The target was a DHHA1 domain-containing protein from Ruminococcus, possibly a single domain of it.

Target sequence: MKKRALISLSKAFANSIETYHQKSSLINSAHLYKECAVAYTEESFSEIRIAASQAADELLGITGVKASFVIYETNGVINISARSMGACNVQIVMESLGGGGHLTMAATQLNCSMNEARKRLADAIDEYWENNSQE

Starting nanobody, numbered sequentially rather than by an antibody scheme: QVQLQESGGGLVQPGGSLRLSCAASGRISSALSTSWFRQAPGKEREFVAVAFTSSGSIFYADSVQGRFTVSRDDAKNTVYLQMNSLKPEDTAVYYCAILREPGAFNFQDYWGQGTQVTVSS

Predicted starting complex, target first:
């Protein structure tokens, strides 16, 4: 596992204890799928967007991870936060699910169940690797 | 809208050091991420480093890990790439980039024009 270096000027957001716990829970529950770290939560939590974003950032530090995806729910809508370091273009993956972003950071929203969202993400990852790694 | 300008490139001998600067016209503290990429002649642009603002996480390409360091100076609204122990393989045009999201899913990606780094004896 690569060691992560922190910004020395303390530019990271301060987290509440609950945000920290939710972030840590997402990281601990993550699974690898075709070189992607994937985590999800159905927990209702007002700062879940922050926890999910930070979990997606930190999951990139796992050896062998080319992209990370964290799936979470707000106000009945499924969200996915995605990150990479360039080996996977997460913009392409999230755009295939109706979202947007750029090479290293992207997101989408889905109006479906968590189980459906997890399946659709797996399918989008499959399609991405089939189309973009065979060039 | 944000404009980025890299500087600090040049010719250096193997083993030398350079510090690249990326001055931004917009506040870099509002960016979701700041990153560095490079492109050698005849090659695809490749990732060098990224700093994610919210988590404070910084990641480097394996080829530069331990030799390159990203930092920032908020007073100057500038991001730096400190490059130590330079090798001929580091020869490239270096680009900084920032990513912003002024509205939900309205991602805006800004790139500089690049600065040449040449490592040669």
């Amino acid at each position: 596992m690569k060691k992560r270096a922190l910004i020395s000027l303390s530019k990271a957001f301060a987290n509440s204890i609950e945000t920290y716990h939710q972030k840590s829970s997402l990281i601990n529950s993550a699974h690898l799928y075709k070189e992607c770290a994937v985590a999800y939560t159905e927990e209702s939590f007002s700062e879940i967007r922050i926890a999910a974003s930070q979990a997606a950032d930190e999951l990139l530090g796992i050896t062998g991870v080319k992209a990370s995806f964290v799936i979470y729910e707000t106000n009945g809508v499924i969200n996915i936060s995605a990150r990479s370091m360039g080996a996977c273009n997460v913009q392409i993956v999230m755009e295939s699910l109706g979202g947007g972003g750029h090479l290293t950071m992207a997101a989408t929203q889905l109006n479906c169940s968590m189980n459906e969202a997890r399946k659709r993400l797996a399918d989008a990852i499959d399609e991405y690797w089939e189309n973009n790694s065979q060039e | 809208q944000v404009q980025l300008q890299e500087s600090g490139g040049g010719l250096v001998q193997p083993g030398g050091s350079l510090r690249l600067s990326c001055a931004a016209s917009g506040r870099i503290s509002s960016a979701l991420s700041t990153s560095w990429f490079r492109q050698a002649p005849g090659k695809e642009r490749e990732f060098v480093a990224v700093a994610f603002t919210s988590s404070g996480s910084i990641f480097y390409a394996d080829s530069v890990q331990g030799r390159f360091t990203v930092s920032r100076d908020d007073a100057k609204n500038t991001v730096y790439l400190q490059m130590n122990s330079l090798k001929p393989e580091d020869t490239a045009v270096y680009y900084c980039a920032i990513l912003r999201e002024p509205g939900a899913f309205n991602f805006q990606d800004y790139w500089g024009q690049g600065t040449q780094v040449t490592v040669s004896s």

All structures and outcomes described here were computed, with each design judged at its predicted interface, and none was measured.

The first variant was Phe107→Ser, in the binder's CDR3. The phenylalanine lay across Gly100, Gly101, Ala106 and Ala107 of the target. When the serine was introduced, the predicted complex was weaker, and the starting design remained the best. Ser107 found no steady contact, the pose shifted, and binder Phe59 lost target Arg4. Glycines and alanines leave a shallow, exposed surface that a large nonpolar side chain can cover, and serine was probably too short and polar to do so.

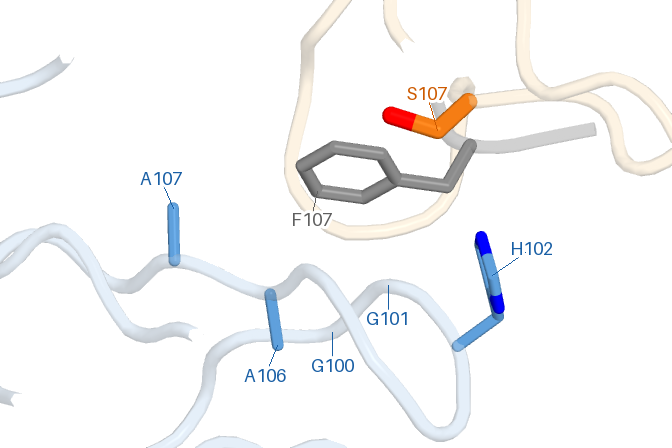
Phe107→Ser beside target Gly100, Gly101, His102, Ala106 and Ala107, with the old side chain in gray, the new one in orange and target residues in blue. In every panel, a dashed line is a polar contact in that particular model; a bond that most other predictions lack is treated as absent in the text.

The next variant combined Ser33→Tyr in CDR1, Ile58→Leu in CDR2 and Gln108→Asn in CDR3. Ser33 only grazed target Met105, Ile58 rested against target Ile7, and Gln108 had no steady partner. Relative to the starting design, these edits greatly weakened the predicted association, and they were dropped. The binder could no longer be placed on the target with confidence. A tyrosine may have been too bulky so close to the interface, but the three effects could not be separated.

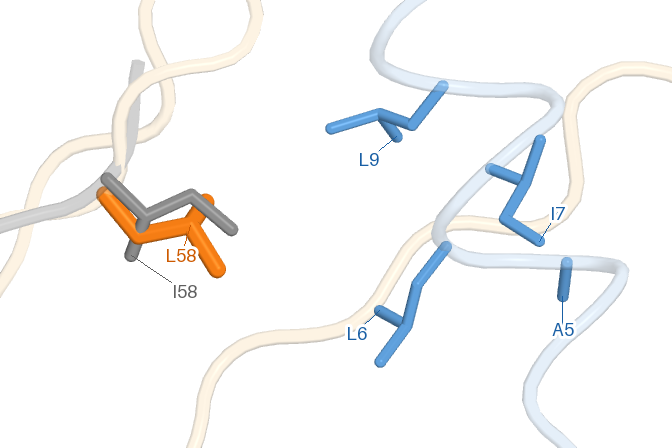
Ile58→Leu with target Ala5, Leu6, Ile7 and Leu9.

Ser57→Val changed a CDR2 residue that touched target Arg4. Introduced into the binder, it left the predicted affinity about the same and was not kept. The valine leaned on target Glu58 instead. Elsewhere, binder Phe107 gained target Met105, while framework Phe37 lost target Leu103. The serine's hydroxyl apparently contributed little that could not be replaced.

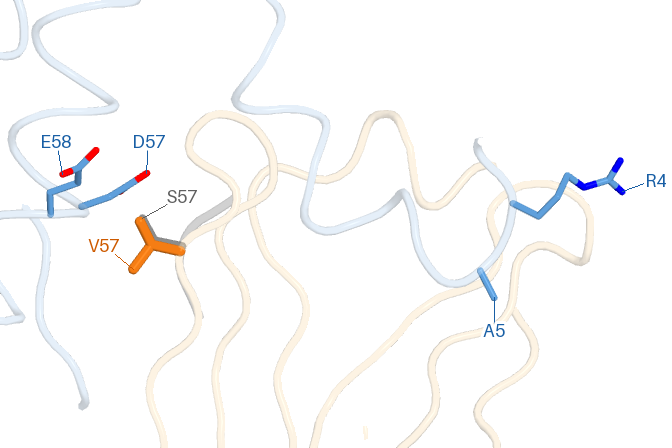
Ser57→Val with target Arg4, Ala5, Asp57 and Glu58.

Leu99→Ile altered a CDR3 side chain that sat against His102 and Met105 of the target. With this edit, the modelled complex was tighter, and the variant became the best design so far. Ile99 held on to Met105 but not His102. The pose shifted, with binder Phe107 reaching target Met105 and binder Phe59 leaving target Arg4. Isoleucine is just as hydrophobic as leucine but branches nearer the backbone, so the benefit may have come from reseating the loop around the methionine. The contacts of residue 99 alone did not explain it.

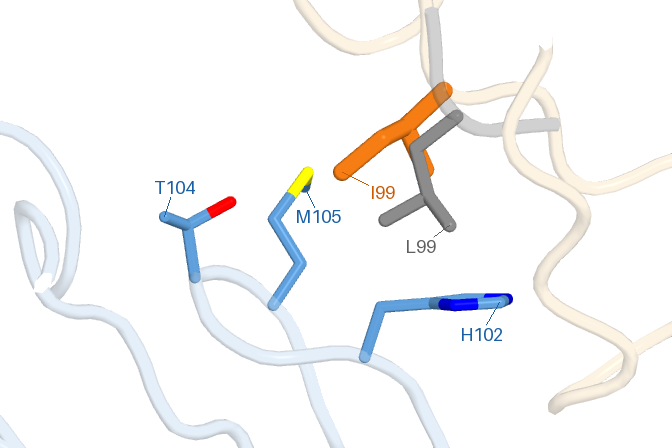
Leu99→Ile with target His102, Thr104 and Met105.

On that background came three CDR3 edits together: Ala104→Pro, Phe105→Val and Asp109→Glu. Ala104 had no steady contact, Phe105 lay on target Ala107 and Gln109, and Asp109 touched target His102. Relative to the best design so far, the set strengthened the predicted association, and all three were carried forward. Pro104 still had no steady partner, Val105 only brushed the residues the phenylalanine had covered, and Glu109 stayed against His102. Nothing in these contacts accounted for the gain. Proline may have stiffened the loop, or the longer acid may have suited the histidine, but no single edit could be credited.

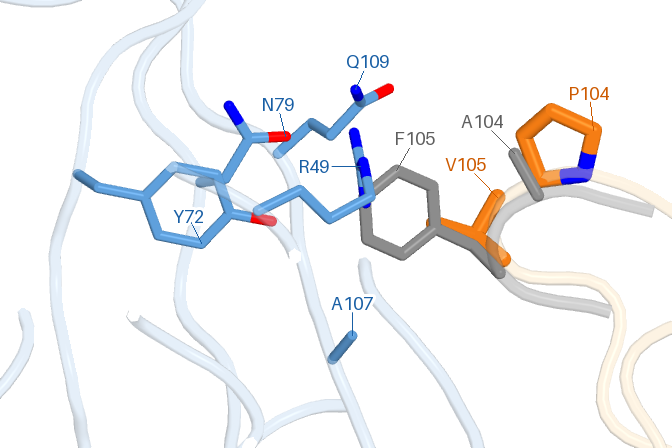
Phe105→Val and Ala104→Pro with target Arg49, Tyr72, Asn79, Ala107 and Gln109.

Phe52→Lys replaced a CDR2 ring that contacted Asp57 and Leu60 on a target helix and Arg83 and Met105 on the target's strands. Introduced into the binder, the lysine severely compromised the predicted affinity and was discarded. No reliable binding pose emerged. Although Asp57 offered a possible charge partner, the site probably needed a broad nonpolar face against the leucine and methionine, and a positive charge would also have sat close to Arg83.

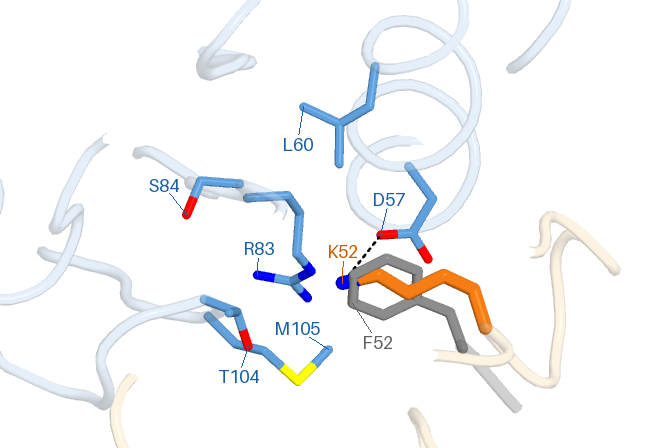
Phe52→Lys with target Asp57, Leu60, Arg83, Ser84, Thr104 and Met105.

Ser57→Arg returned to a binder serine that by now made only glancing contact with target Asp57 and Glu58. When the arginine was introduced, the predicted complex was essentially no different, so the serine stayed. Arg57 lay along Glu58 and formed a salt bridge with it, and binder Val105 settled against target Gln109. An ion pair near solvent often barely repays the cost of shedding water and ordering a long side chain. Taken with the valine result, this suggested a tolerant position with little to offer.

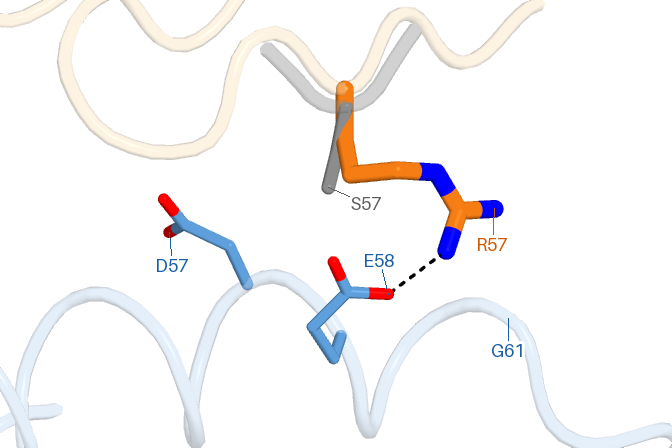
Ser57→Arg with target Asp57, Glu58 and Gly61.

Gly56→Pro changed the neighboring CDR2 residue, which had only skimmed target Leu9. Relative to the best design so far, it sharply weakened the predicted association and was set aside. The proline made no steady contact, and the pose moved. Binder Ser54 still touched target Gln54 but lost its hydrogen bonds to it, and binder Ser55 lost its contact with the same glutamine. A new backbone hydrogen bond between binder Glu101 and target Arg49 did not compensate. Glycine can adopt backbone angles that proline cannot, so the edit likely distorted the turn that presented the serines to the helix.

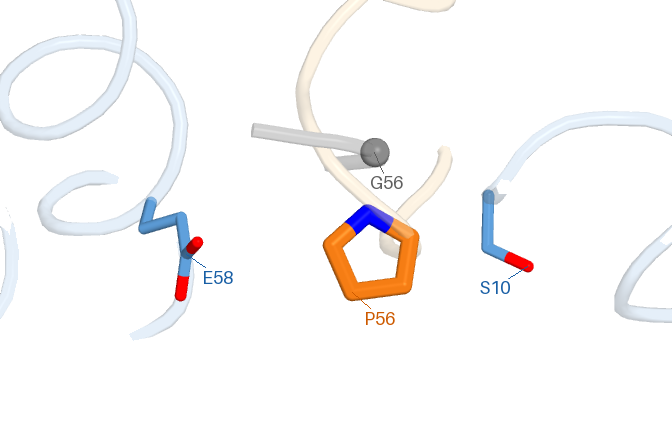
Gly56→Pro with target Ser10 and Glu58, the old binder laid onto the new pose.

Leu32→Ala shortened a CDR1 side chain that rested on target Met105. Introduced into the binder, it improved the predicted affinity, and this became the best design so far, with the earlier CDR3 edits retained. The alanine still reached Met105, and new contacts appeared along CDR3: binder Pro104 with target Arg49, binder Val105 with target Gln109, and binder Phe107 with target Gly100. The leucine had perhaps crowded the methionine, and trimming it may have let CDR3 settle closer.

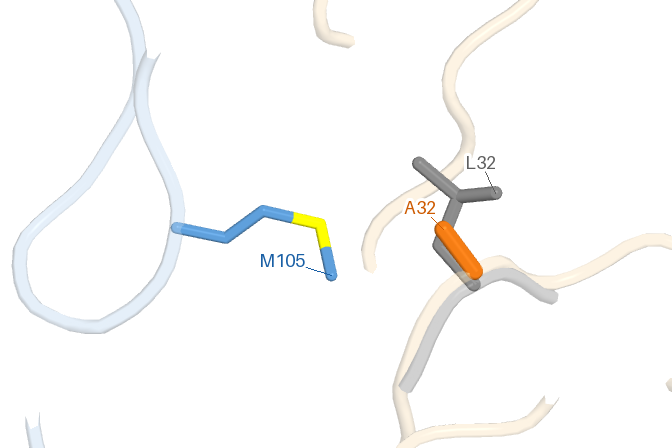
Leu32→Ala with target Met105.

Another variant joined Ser33→Ala, Ser54→Ile and Gln108→Glu. Binder Ser33 and Gln108 lightly touched target Met105 and His102, respectively, while Ser54 in CDR2 made backbone and side-chain hydrogen bonds to target Gln54. When these edits were introduced, the modelled complex was weaker, and none was adopted. Ala33 and Glu108 kept the same faint contacts as their predecessors. Ile54 preserved the backbone hydrogen bond, gave up the side-chain one, and lay against target Ile50, Ser53 and Gln54. This variant alone could not show which edit was responsible.

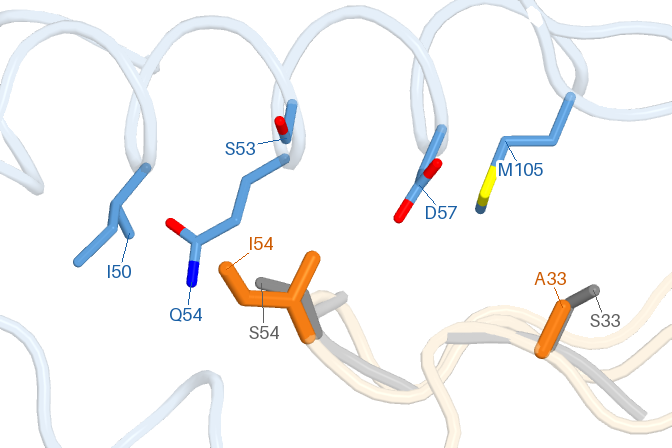
Ser54→Ile and Ser33→Ala with target Ile50, Ser53, Gln54, Asp57 and Met105.

Ser54→Ile was then made by itself, again replacing the serine that hydrogen-bonded to target Gln54. Relative to the best design so far, it did not appreciably alter the predicted association and was not kept. The isoleucine made the same contacts as in the triple variant, while binder Pro104 lost target Arg49. Added nonpolar contact with the helix seemed roughly to offset the missing hydroxyl. The preceding loss therefore probably involved Ser33→Ala, Gln108→Glu or some interplay among the edits, though the contacts did not reveal how.

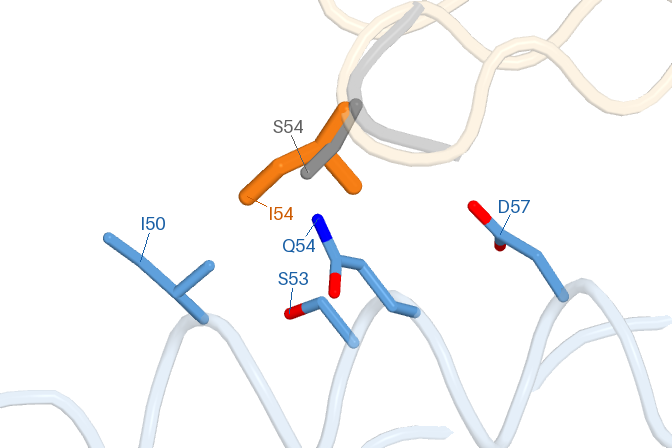
Ser54→Ile with target Ile50, Ser53, Gln54 and Asp57.

Phe52→Asn put a small, neutral amide in place of the ring spanning target Asp57, Leu60, Arg83 and Met105. Introduced into the binder, it gave a much lower predicted affinity, and the phenylalanine was retained. Asn52 touched and hydrogen-bonded to Asp57 but lost the rest of the site. As the pose shifted, binder Ser54 lost a hydrogen bond to target Gln54, binder Ser55 slipped off that residue, and binder Phe59 left target Asp57. Since charged and neutral replacements both fared badly, the likeliest common cause was loss of the ring's nonpolar bulk.

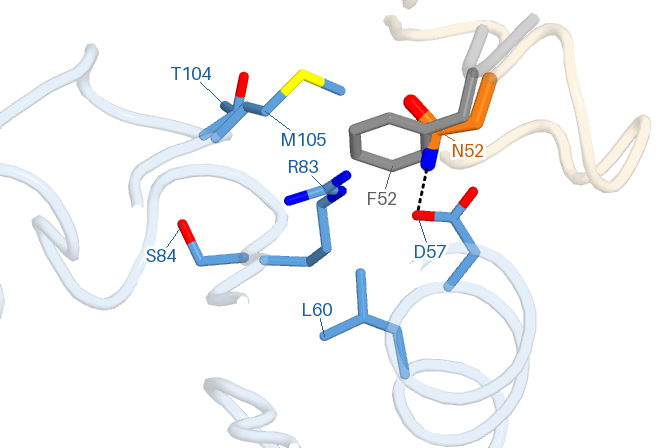
Phe52→Asn with target Asp57, Leu60, Arg83, Ser84, Thr104 and Met105.

Val105→Met lengthened a CDR3 residue that now lay against target Gly99, Ala107, Thr108 and Gln109. With methionine there, the predicted complex was about as tight as before, and valine stayed. The longer chain touched the same residues and reached no new ones. This stretch of the target seemed to accept nonpolar side chains of different lengths without rewarding extra reach.

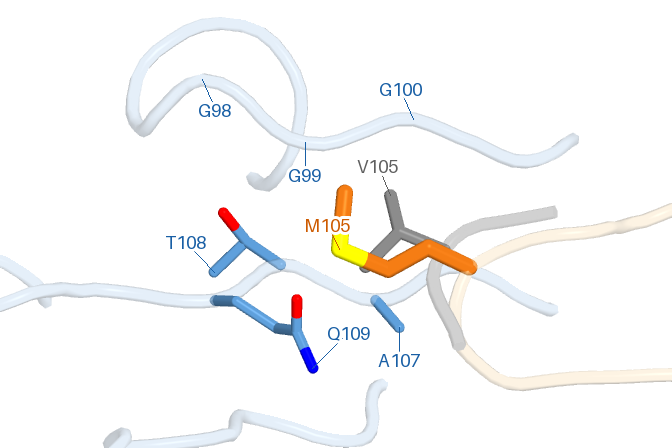
Val105→Met with target Gly98, Gly99, Gly100, Ala107, Thr108 and Gln109.

Ser55→Thr added a methyl group to a CDR2 serine that touched target Gln54 and Asp57 and hydrogen-bonded to the aspartate. Relative to the best design so far, it left the predicted association much as it was and was not carried forward. Threonine reproduced those interactions, presumably because it kept the hydroxyl. Nearby, framework Phe47 gained target Gly86, while binder Ser54 lost its backbone hydrogen bond to target Gln54 and binder Phe59 lost target Asp57.

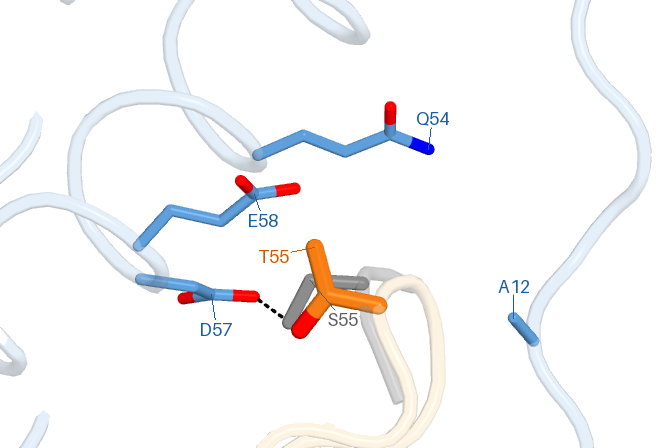
Ser55→Thr with target Ala12, Gln54, Asp57 and Glu58.

Phe107→Leu revisited the CDR3 ring, which by this point covered target Gly100, Gly101, His102, Met105, Ala106 and Ala107. Introduced into the binder, the leucine roughly conserved the predicted affinity and did not displace the phenylalanine. It covered a smaller patch, made up of Gly101, Met105 and Ala106, and formed a backbone hydrogen bond to His102. Set beside the earlier serine, this suggested that the position needed hydrophobic bulk but not necessarily an aromatic ring.

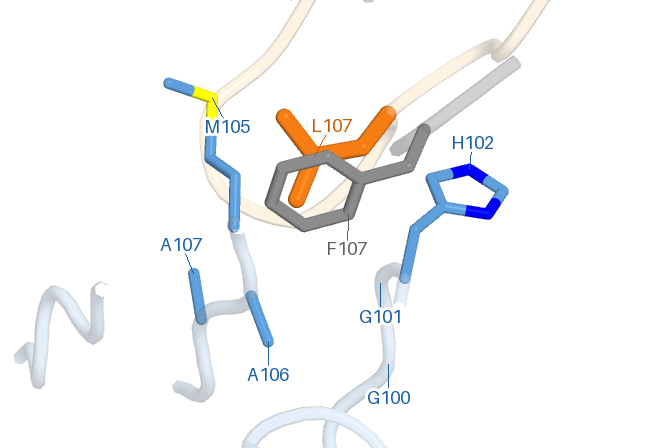
Phe107→Leu with target Gly100, Gly101, His102, Met105, Ala106 and Ala107.

The best design overall carried Leu32→Ala, Leu99→Ile, Ala104→Pro, Phe105→Val and Asp109→Glu. It was predicted to bind far better than the starting nanobody, and its interface was modelled with confidence.

Final sequence: QVQLQESGGGLVQPGGSLRLSCAASGRISSAASTSWFRQAPGKEREFVAVAFTSSGSIFYADSVQGRFTVSRDDAKNTVYLQMNSLKPEDTAVYYCAIIREPGPVNFQEYWGQGTQVTVSS

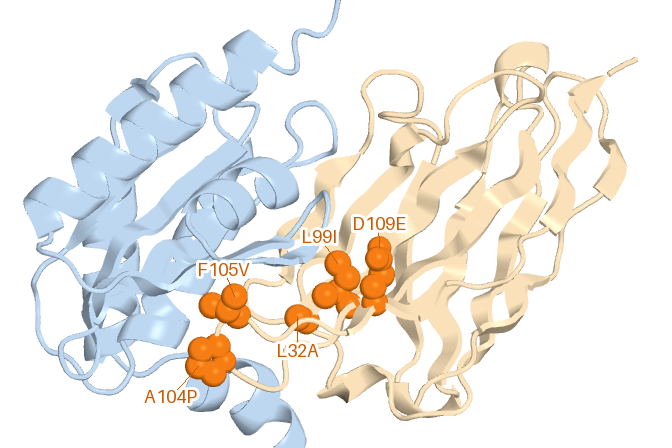
The whole final complex, with the target in pale blue, the binder in pale orange and the side chains that differ from the start as orange spheres.

Taken together, the predictions favored a binder that gathered nonpolar side chains around target Met105 and covered the small residues beside it. That meant phenylalanine at binder position 52, bridging helix and strands, and a large hydrophobe such as phenylalanine or leucine at 107. Fit mattered more than size at 32 and 99, where alanine and isoleucine each outperformed leucine. Valine or methionine served at 105, alongside Pro104 and Glu109, which were favored only as part of a set. Binder Phe37, Phe47 and Phe59 added contact around target Leu103, Met85 and Leu60, though they were never varied.

Against the target helix, the predictions favored keeping Gly56 and were equally content with serine or threonine at binder position 55, hydrogen-bonded to target Asp57. Binder positions 54 and 57 tolerated change without gaining from it. The things to avoid were polar or charged replacements at 52, a small polar residue at 107 and proline at 56. Positions 33 and 108 called for caution, since both variants that changed them lost predicted affinity. A new salt bridge or hydrogen bond was not enough in itself to improve a design.